Engineer: The target is the chromosomal replication initiator protein DnaA from Streptococcus: MMNNTGLDNKYQLKNFLEKDGNDLAKKGAVAVVENLGLQYNPLYIYGESGSGKTHLLQAIGNKVLENNPEKRVKYISAENLLENELEIQKVRSEEFDLLIVDDIQVLGEKDDMIQEKFFNLFNSQHIKNKQIVLSGDSEPDQLKNVQSRLIVRFKWGMTACLTSLEK

The starting design is a 78-residue minibinder: SLRPFRKIFREGREEARATVRRMRAEGKSKLEIENGAVDVYADYADKIEKLAKRLGLPIMVKALAKRRLAKITQAVLQ

Modelled complex:
């Protein structure tokens, strides 16, 4: 039976950690992997397109599964998750130990009903000490048209900027 | 320490109990009742965040307080 995690196994945390820079993002990633749901929840990674956000997000997921294959992990783009309320409810009902949502700025393109459904998903994950990892194109306070109650929650844990790693 | 949050925990438990009791009496589904309890959790988690900010408490203290509140809320659902 195929486990539909949404993860690409080529993205490995080891490769990210050995590069120079992005110390806060590295700290957040390691803490999430080692203390799932207990320390930095959510972990919010932001940066420009091409900065490696998707690589880091998927690397976290892959490392969690490597350490604990029995954990339920889901990587999903916000575009796919927020397509309709049924997808949001499906993800909520699966009760993932780690939920990774890429490009959360897409929330600003959605009406209040979809944002409310995501708000409920977030709180249902958080109340169960289930880890949430998010990425965005900007820091939480700069997200356009996103409800203030969601912005507040994105800042509950750790927020880290990711910049391109060049040699 | 979590002592500053004692009132929030007490009030959160009381509101969660009242919400769940009311919804069960109304014949609501298990999912609807869970949503009601989650809404109460969300409200009181906001109170924890605001109080911790005013007291300058570190992120780990806020996390432990929300974890305690989560445990309280989940116990009400049992």
């Amino acid at each position: 039976m195929m486990n539909n995690t949404g993860l690409d196994n080529k993205y490995q945390l080891k490769n990210f950690l050995e590069k120079d820079g992005n110390d806060l993002a590295k700290k957040g990633a390691v803490a999430v992997v080692e203390n799932l749901g207990l320390q930095y929840n959510p972990l919010y990674i932001y940066g420009e397109s091409g900065s490696g956000k998707t690589h880091l997000l998927q690397a976290i997921g892959n490392k969690v599964l490597e350490n604990n294959p029995e954990k339920r992990v889901k990587y999903i783009s916000a575009e796919n998750l927020l397509e309709n309320e049924l997808e949001i409810q499906k993800v909520r009902s699966e009760e993932f130990d780690l939920l990774i949502v890429d490009d959360i700025q897409v929330l600003g393109e959605k009406d209040d009903m979809i944002q409310e459904k995501f708000f409920n998903l977030f709180n249902s994950q958080h109340i169960k000490n289930k880890q949430i990892v998010l990425s965005g194109d900007s820091e939480p306070d700069q997200l356009k048209n996103v409800q203030s109650r969601l912005i507040v929650r994105f800042k509950w844990g750790m927020t880290a900027c990711l910049t391109s790693l060049e040699k | 320490s979590l002592r500053p949050f004692r009132k929030i925990f007490r009030e959160g438990r009381e509101e969660a109990r009242a919400t769940v009791r009311r919804m069960r009496a109304e014949g609501k589904s298990k999912l609807e009742i869970e949503n009601g309890a989650v809404d109460v959790y969300a409200d009181y988690a906001d109170k924890i965040e605001k109080l911790a900010k005013r007291l300058g408490l570190p992120i780990m203290v806020k996390a432990l307080a929300k974890r305690r509140l989560a445990k309280i809320t989940q116990a009400v659902l049992q």

Where do they meet?

Analyst: The structures and binding effects here are all computed predictions, with no experiment behind them. The binder lays its second and third helices across a largely helical site. There the target offers nonpolar surface at Ile127 and Trp156, charges at Arg92, Lys128 and Arg153, and a loop running from Leu38 to Asn41. Each round is compared with the reference, meaning the best design so far.

Engineer: The first round puts methionine in place of the binder's Gln74. What happens?

Analyst: It is predicted to stabilize the complex, and Met74 enters the reference. Both side chains reach from the third helix to the target's Ile127. Methionine probably suits that hydrocarbon neighbour better than a polar amide does.

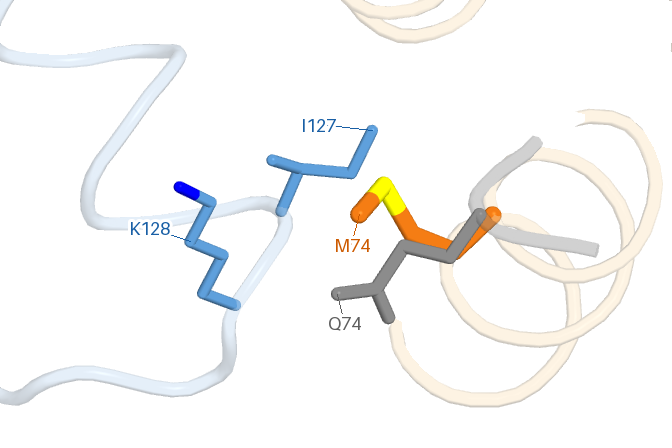
Methionine (orange) in place of Gln74 (gray), with the target's Ile127 and Lys128 in blue. Each close-up shows one of several predicted models, with close polar atoms joined by dashes; only those that persist from model to model count as bonds in the text.

Engineer: What about threonine in place of Val38, on the binder's second helix?

Analyst: That comes out behind in the prediction, so valine stays. Valine rests against the target's Asn123 and Ile127, while threonine keeps only Ile127, and contacts around the target's Trp156 also shift. The side chains are similar in shape, which suggests that trading a methyl for a hydroxyl is the cost.

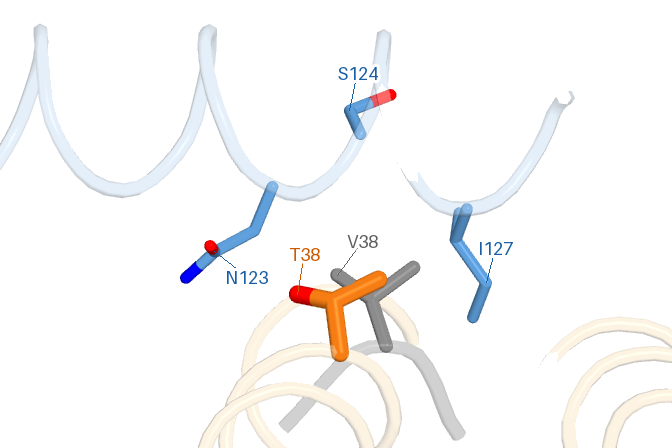
Threonine in place of Val38, beside the target's Asn123, Ser124 and Ile127.

Engineer: And isoleucine in place of Tyr41, on the same helix?

Analyst: A large predicted loss, and tyrosine is kept. It hydrogen-bonds to the target's His126 and lies against Ile127. Isoleucine lacks both the ring and the hydroxyl, a plausible cause, but the variant cannot be placed reliably on the target, so its contacts are unknown.

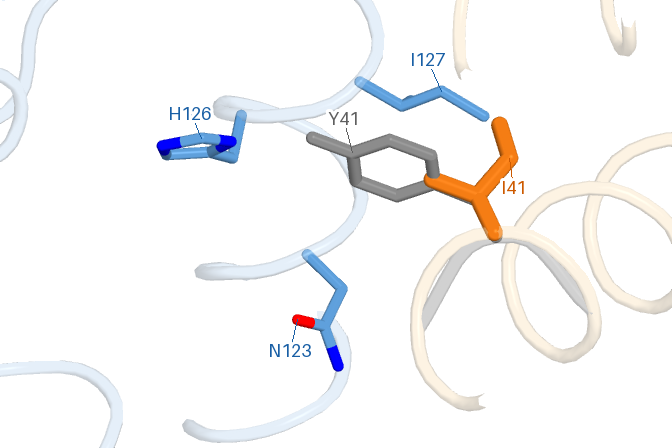
Isoleucine in place of Tyr41, overlaid on the earlier design's pose near the target's Asn123, His126 and Ile127.

Engineer: Next the binder takes glycine in place of Glu49 and isoleucine in place of Met74.

Analyst: The pair is predicted to be very damaging, and neither is kept. In the reference, Glu49 leans on the target's Trp156 and Met74 on its Ile127; the variant has no dependable bound arrangement. Glycine could loosen the second helix, and branched isoleucine could fit poorly, but their effects cannot be separated.

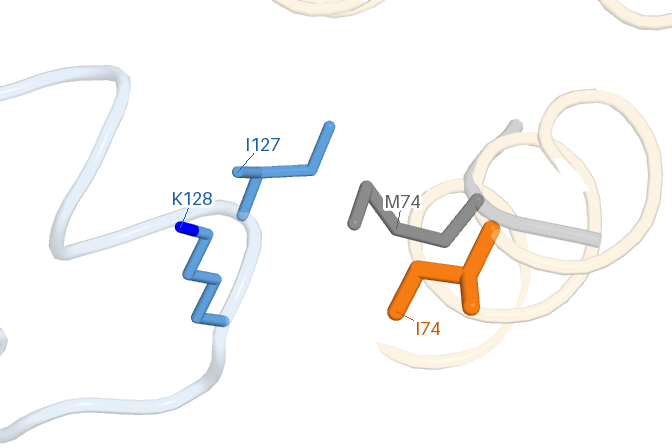
Isoleucine in place of Met74, superimposed on the earlier design's pose by the target's Ile127 and Lys128.

Engineer: How does glutamate fare in place of the binder's Val38?

Analyst: It is predicted to be harmful, so the reference stands. Glutamate forms a salt bridge with the target's Arg92 and touches Ser124 and Ile127. However, valine's contact with Asn123 goes, as does the bridge from the binder's Glu34 to the target's Lys128. The new charge pair apparently fails to repay those losses.

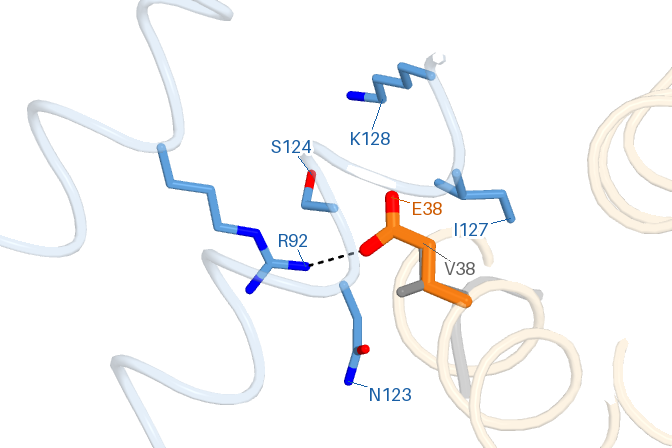
Glutamate in place of Val38, among the target's Arg92, Asn123, Ser124, Ile127 and Lys128.

Engineer: What if the binder has arginine in place of Asp39 and leucine in place of Ile59?

Analyst: Together they give a predicted gain, and both join the reference. On the second helix, Asp39 has no consistent partner, whereas arginine makes a salt bridge to the target's Glu116 and a hydrogen bond to Asn120, though it nears the positive Arg149. On the third helix, leucine keeps isoleucine's contacts with the target's Tyr40 and Gly157. The benefit could come from the polar links, a better nonpolar fit, or both.

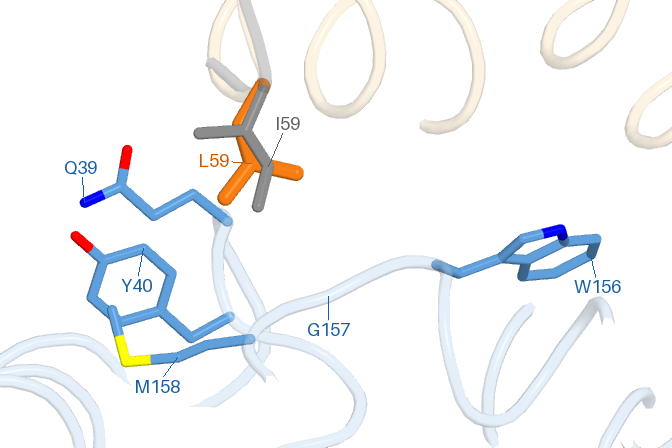
Leucine in place of Ile59, with the target's Gln39, Tyr40, Trp156 and Gly157.

Engineer: Then valine in place of Ala42, in the binder's second helix?

Analyst: It comes out far behind in the prediction, and alanine remains. Valine preserves the contact with the target's Asn123 and the backbone hydrogen bond to Arg153, and adds a contact with Phe119. Those contacts do not explain the loss. Crowding, or valine's weaker preference for helices, might.

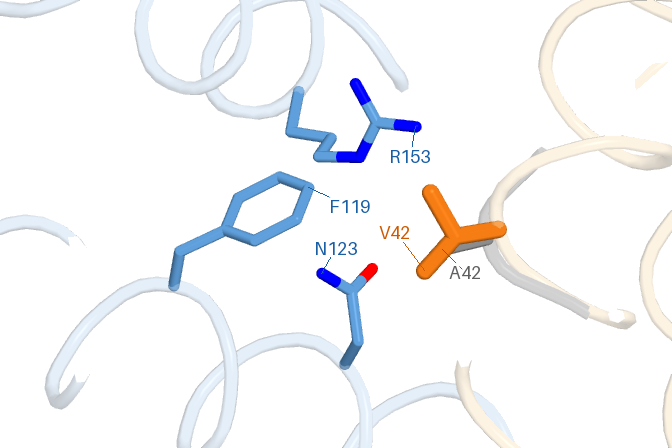
Valine in place of Ala42, near the target's Phe119, Asn123 and Arg153.

Engineer: On the binder's third helix, what does glutamate do in place of Ala63?

Analyst: The change is predicted to be advantageous and is carried forward. Alanine simply touches the target's Gln39, while glutamate hydrogen-bonds to the backbone of Tyr40 and Asn41. Loops often leave backbone NH groups free, so a carboxylate is a plausible match. Elsewhere, the binder's Met74 gains contact with the target's Lys128, and the binder's Met60 leaves Gln39.

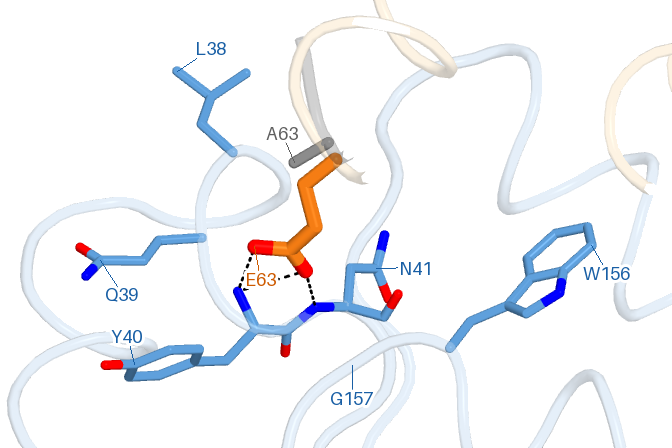
Glutamate in place of Ala63, alongside the target's loop from Leu38 to Asn41.

Engineer: This round gives the binder isoleucine in place of Asp46 and methionine in place of Lys66.

Analyst: That is predicted to destabilize the complex severely, so both are dropped. Asp46's salt bridge with the target's Arg153 gives way to a nonpolar contact with Val152. Methionine stays against the target's Trp156 but loses lysine's contact with His126. Leaving Arg153 without its partner may be costly, although neither change is seen alone.

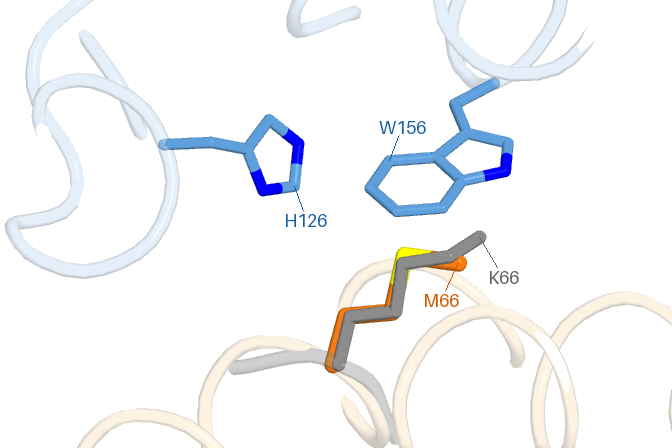
Methionine in place of Lys66, next to the target's His126 and Trp156.

Engineer: How about histidine in place of the binder's Ala42, with phenylalanine in place of its Arg67?

Analyst: The predicted loss is large, and the reference is unchanged. Histidine still meets the target's Asn123 and hydrogen-bonds to Arg153, where alanine has a backbone bond. Phenylalanine, like arginine, lies against the target's Leu38 and Asn129. With partners so similar, the cause is unclear. Limited room at position 42 would fit the valine result too, but phenylalanine may contribute.

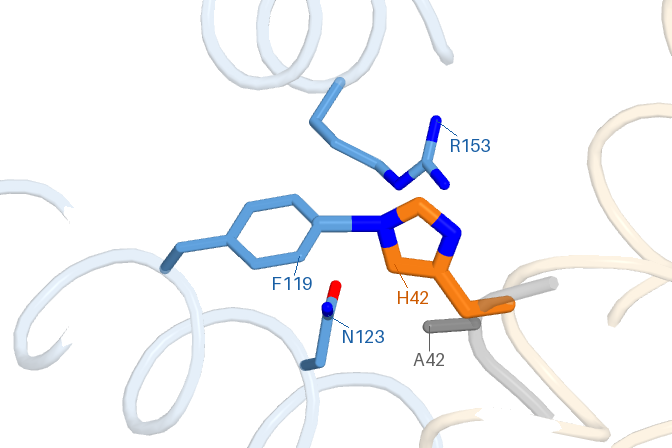
Histidine in place of Ala42, with the target's Phe119, Asn123 and Arg153.

Engineer: And a binder with proline in place of Glu34 and leucine in place of Glu63?

Analyst: It falls far behind in the prediction, so both glutamates stay. Proline gives up the salt bridge to the target's Lys128, finds no lasting partner and may distort the second helix. Leucine touches the target's Gln39, but its side chain cannot hydrogen-bond to the loop. The binder's Thr73 and Met74 also lose contacts. Either change could be responsible.

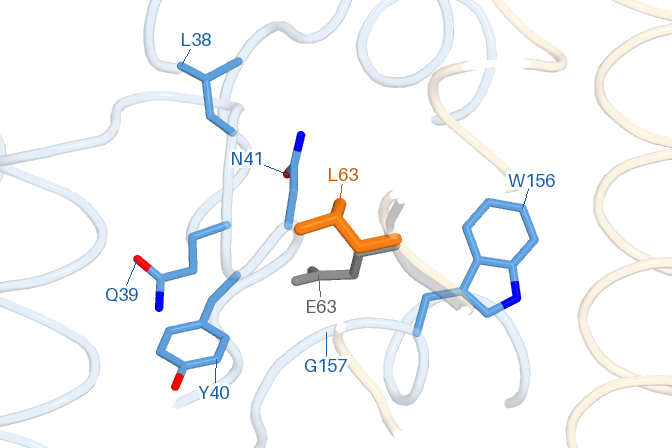
Leucine in place of Glu63, facing the target's Leu38, Gln39, Tyr40 and Asn41.

Engineer: What comes of tryptophan in place of the binder's Val38?

Analyst: It is predicted to be very harmful and is discarded. In the current reference, valine nestles among the target's Asn123, Ser124 and Ile127. The indole ring is probably too large for that space, though no trustworthy placement of the variant emerges to confirm it.

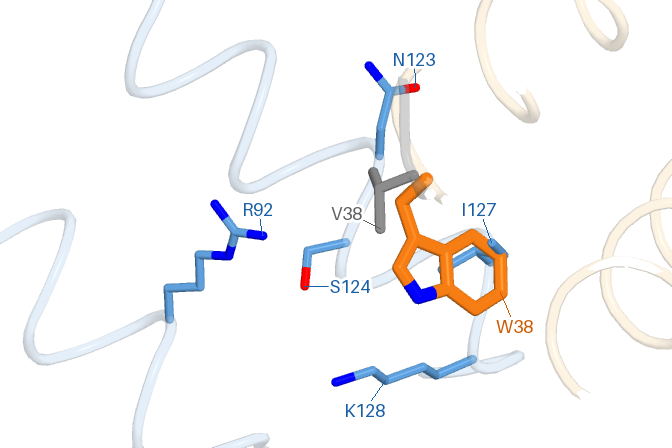
Tryptophan in place of Val38, laid over the earlier design's pose near the target's Asn123, Ser124 and Ile127.

Engineer: And isoleucine in place of that same Val38?

Analyst: It is predicted to be tolerated, coming out about level, so the reference keeps valine. Isoleucine touches the same target residues, suggesting room for a little more hydrocarbon. The binder's Arg39 also regains its bridge to the target's Glu116 and its closeness to Arg149. Both are absent from the current reference, so that arrangement seems changeable.

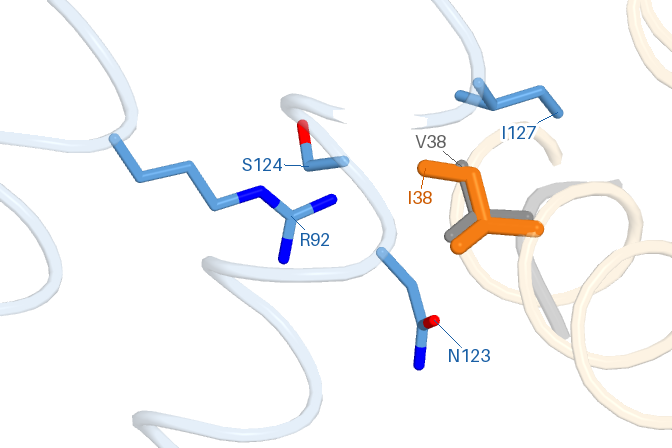
Isoleucine in place of Val38, among the target's Arg92, Asn123, Ser124 and Ile127.

Engineer: Threonine in place of the binder's Val38 comes up again, now in the updated reference. How does it do?

Analyst: Once more a predicted loss, and valine stays. This time threonine holds the target's Asn123 but loses Ser124 and Ile127. A loss in both backgrounds strengthens the inference that this position prefers a nonpolar side chain.

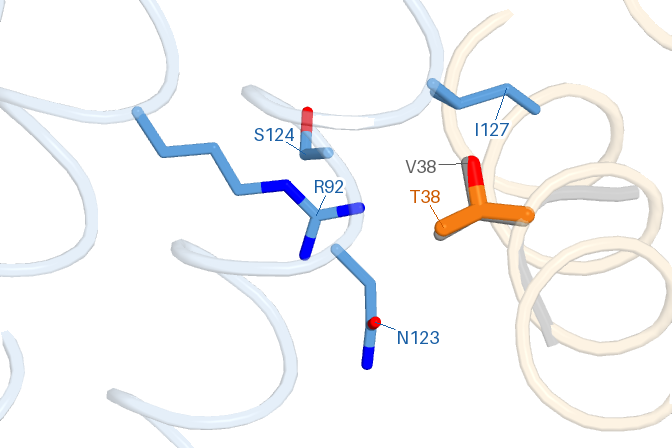
Threonine in place of Val38, with the target's Arg92, Asn123, Ser124 and Ile127.

Engineer: What about glutamine in place of the binder's Leu59?

Analyst: That is predicted to be highly damaging, so leucine is retained. Glutamine trades leucine's snug contact with the target's Tyr40 and Gly157 for hydrogen bonds to the backbone of Trp156 and Gly157. The binder's Glu63 also loses its bond to the target's Asn41. An amide must shed water to make such bonds, and covering Tyr40 is probably worth more.

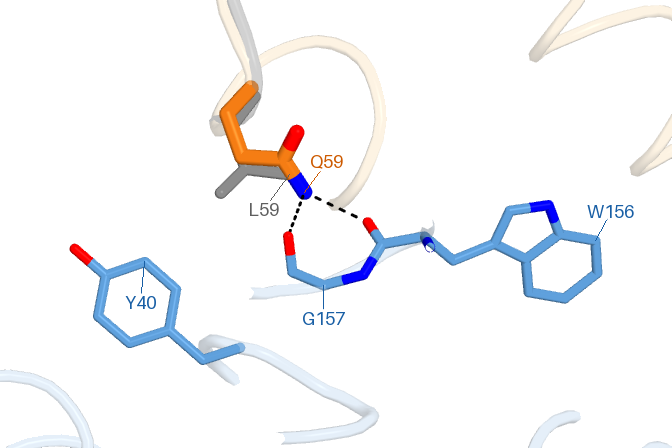
Glutamine in place of Leu59, beside the target's Tyr40, Trp156 and Gly157.

Engineer: How does lysine do in place of the binder's Glu34?

Analyst: It is predicted to destabilize the complex strongly, and is not adopted. Glutamate pairs with the target's Lys128 while sitting near the negative Glu95. Lysine reverses this, pairing with Glu95 while sitting near Lys128. The swap looks even, so these contacts alone do not account for the size of the loss.

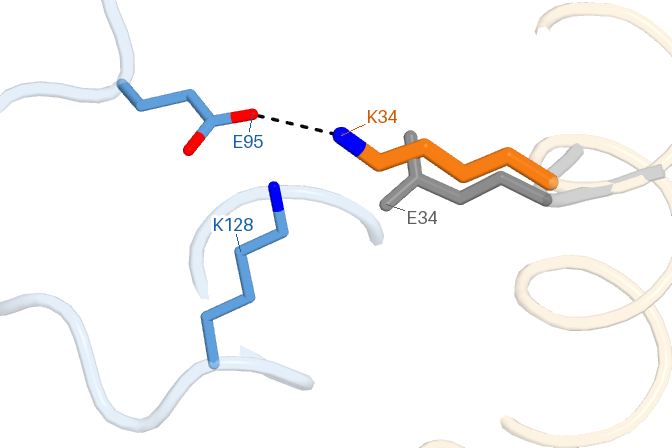
Lysine in place of Glu34, with the target's Glu95 and Lys128.

Engineer: And methionine in place of Thr73, on the binder's third helix?

Analyst: It comes out behind in the prediction, leaving threonine in the reference. Both touch the target's Ile127, so the contacts give no clear reason. Perhaps the longer chain gives up flexibility without finding another partner.

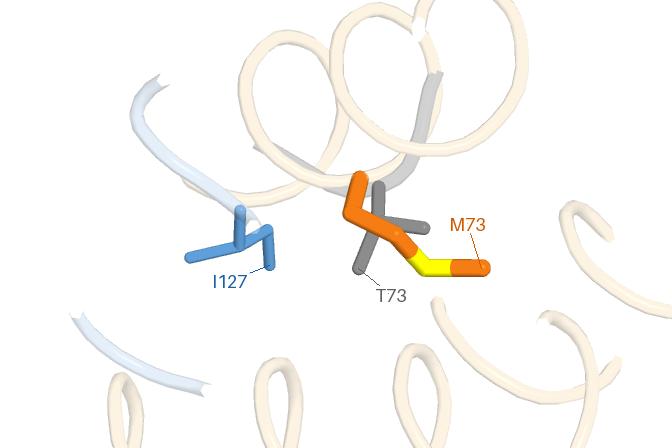
Methionine in place of Thr73, next to the target's Ile127.

Engineer: Which design is best overall?

Analyst: The predictions favor the current reference: SLRPFRKIFREGREEARATVRRMRAEGKSKLEIENGAVRVYADYADKIEKLAKRLGLPLMVKELAKRRLAKITMAVLQ

It comes out far ahead of the start in the prediction, with a confidently modelled interface. It carries arginine in place of Asp39, leucine in place of Ile59, glutamate in place of Ala63 and methionine in place of Gln74.

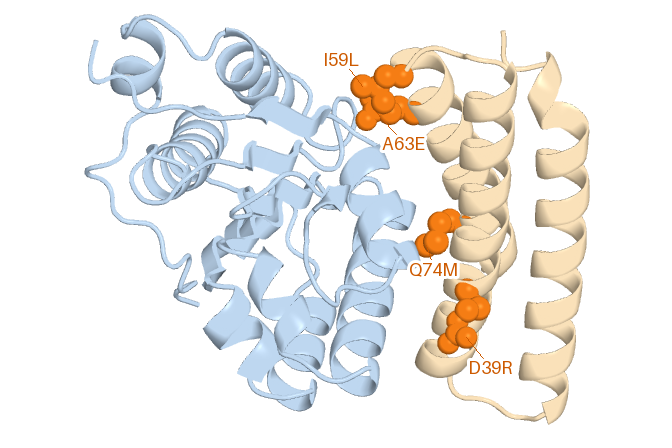
The whole final complex, with the target pale blue, the binder pale orange and side chains that differ from the start as orange spheres.

Engineer: So what does this target want from a binder?

Analyst: The predictions favor a fitted, mostly nonpolar surface around the target's Ile127. On the binder, that means valine or isoleucine at 38, methionine at 74, threonine over methionine at 73, and Tyr41, which also hydrogen-bonds to the target's His126. Nearby, they favor a small alanine at 42 and glutamate at 34, facing the target's Lys128. At the target's Tyr40 loop, they favor nonpolar leucine at binder position 59 and glutamate at 63 to engage the backbone.

The binder's Asp46, paired with the target's Arg153, and its Glu49 and Lys66, against the target's Trp156, look worth keeping, though that evidence comes from paired changes. The same caution applies to the binder's Arg39, whose salt bridge is missing from the final interface.

The predictions disfavor polar or very bulky side chains at binder position 38, larger ones at 42, isoleucine at 41, lysine at 34 and glutamine at 59. A new salt bridge or hydrogen bond can still come with a predicted loss when it displaces a good nonpolar fit.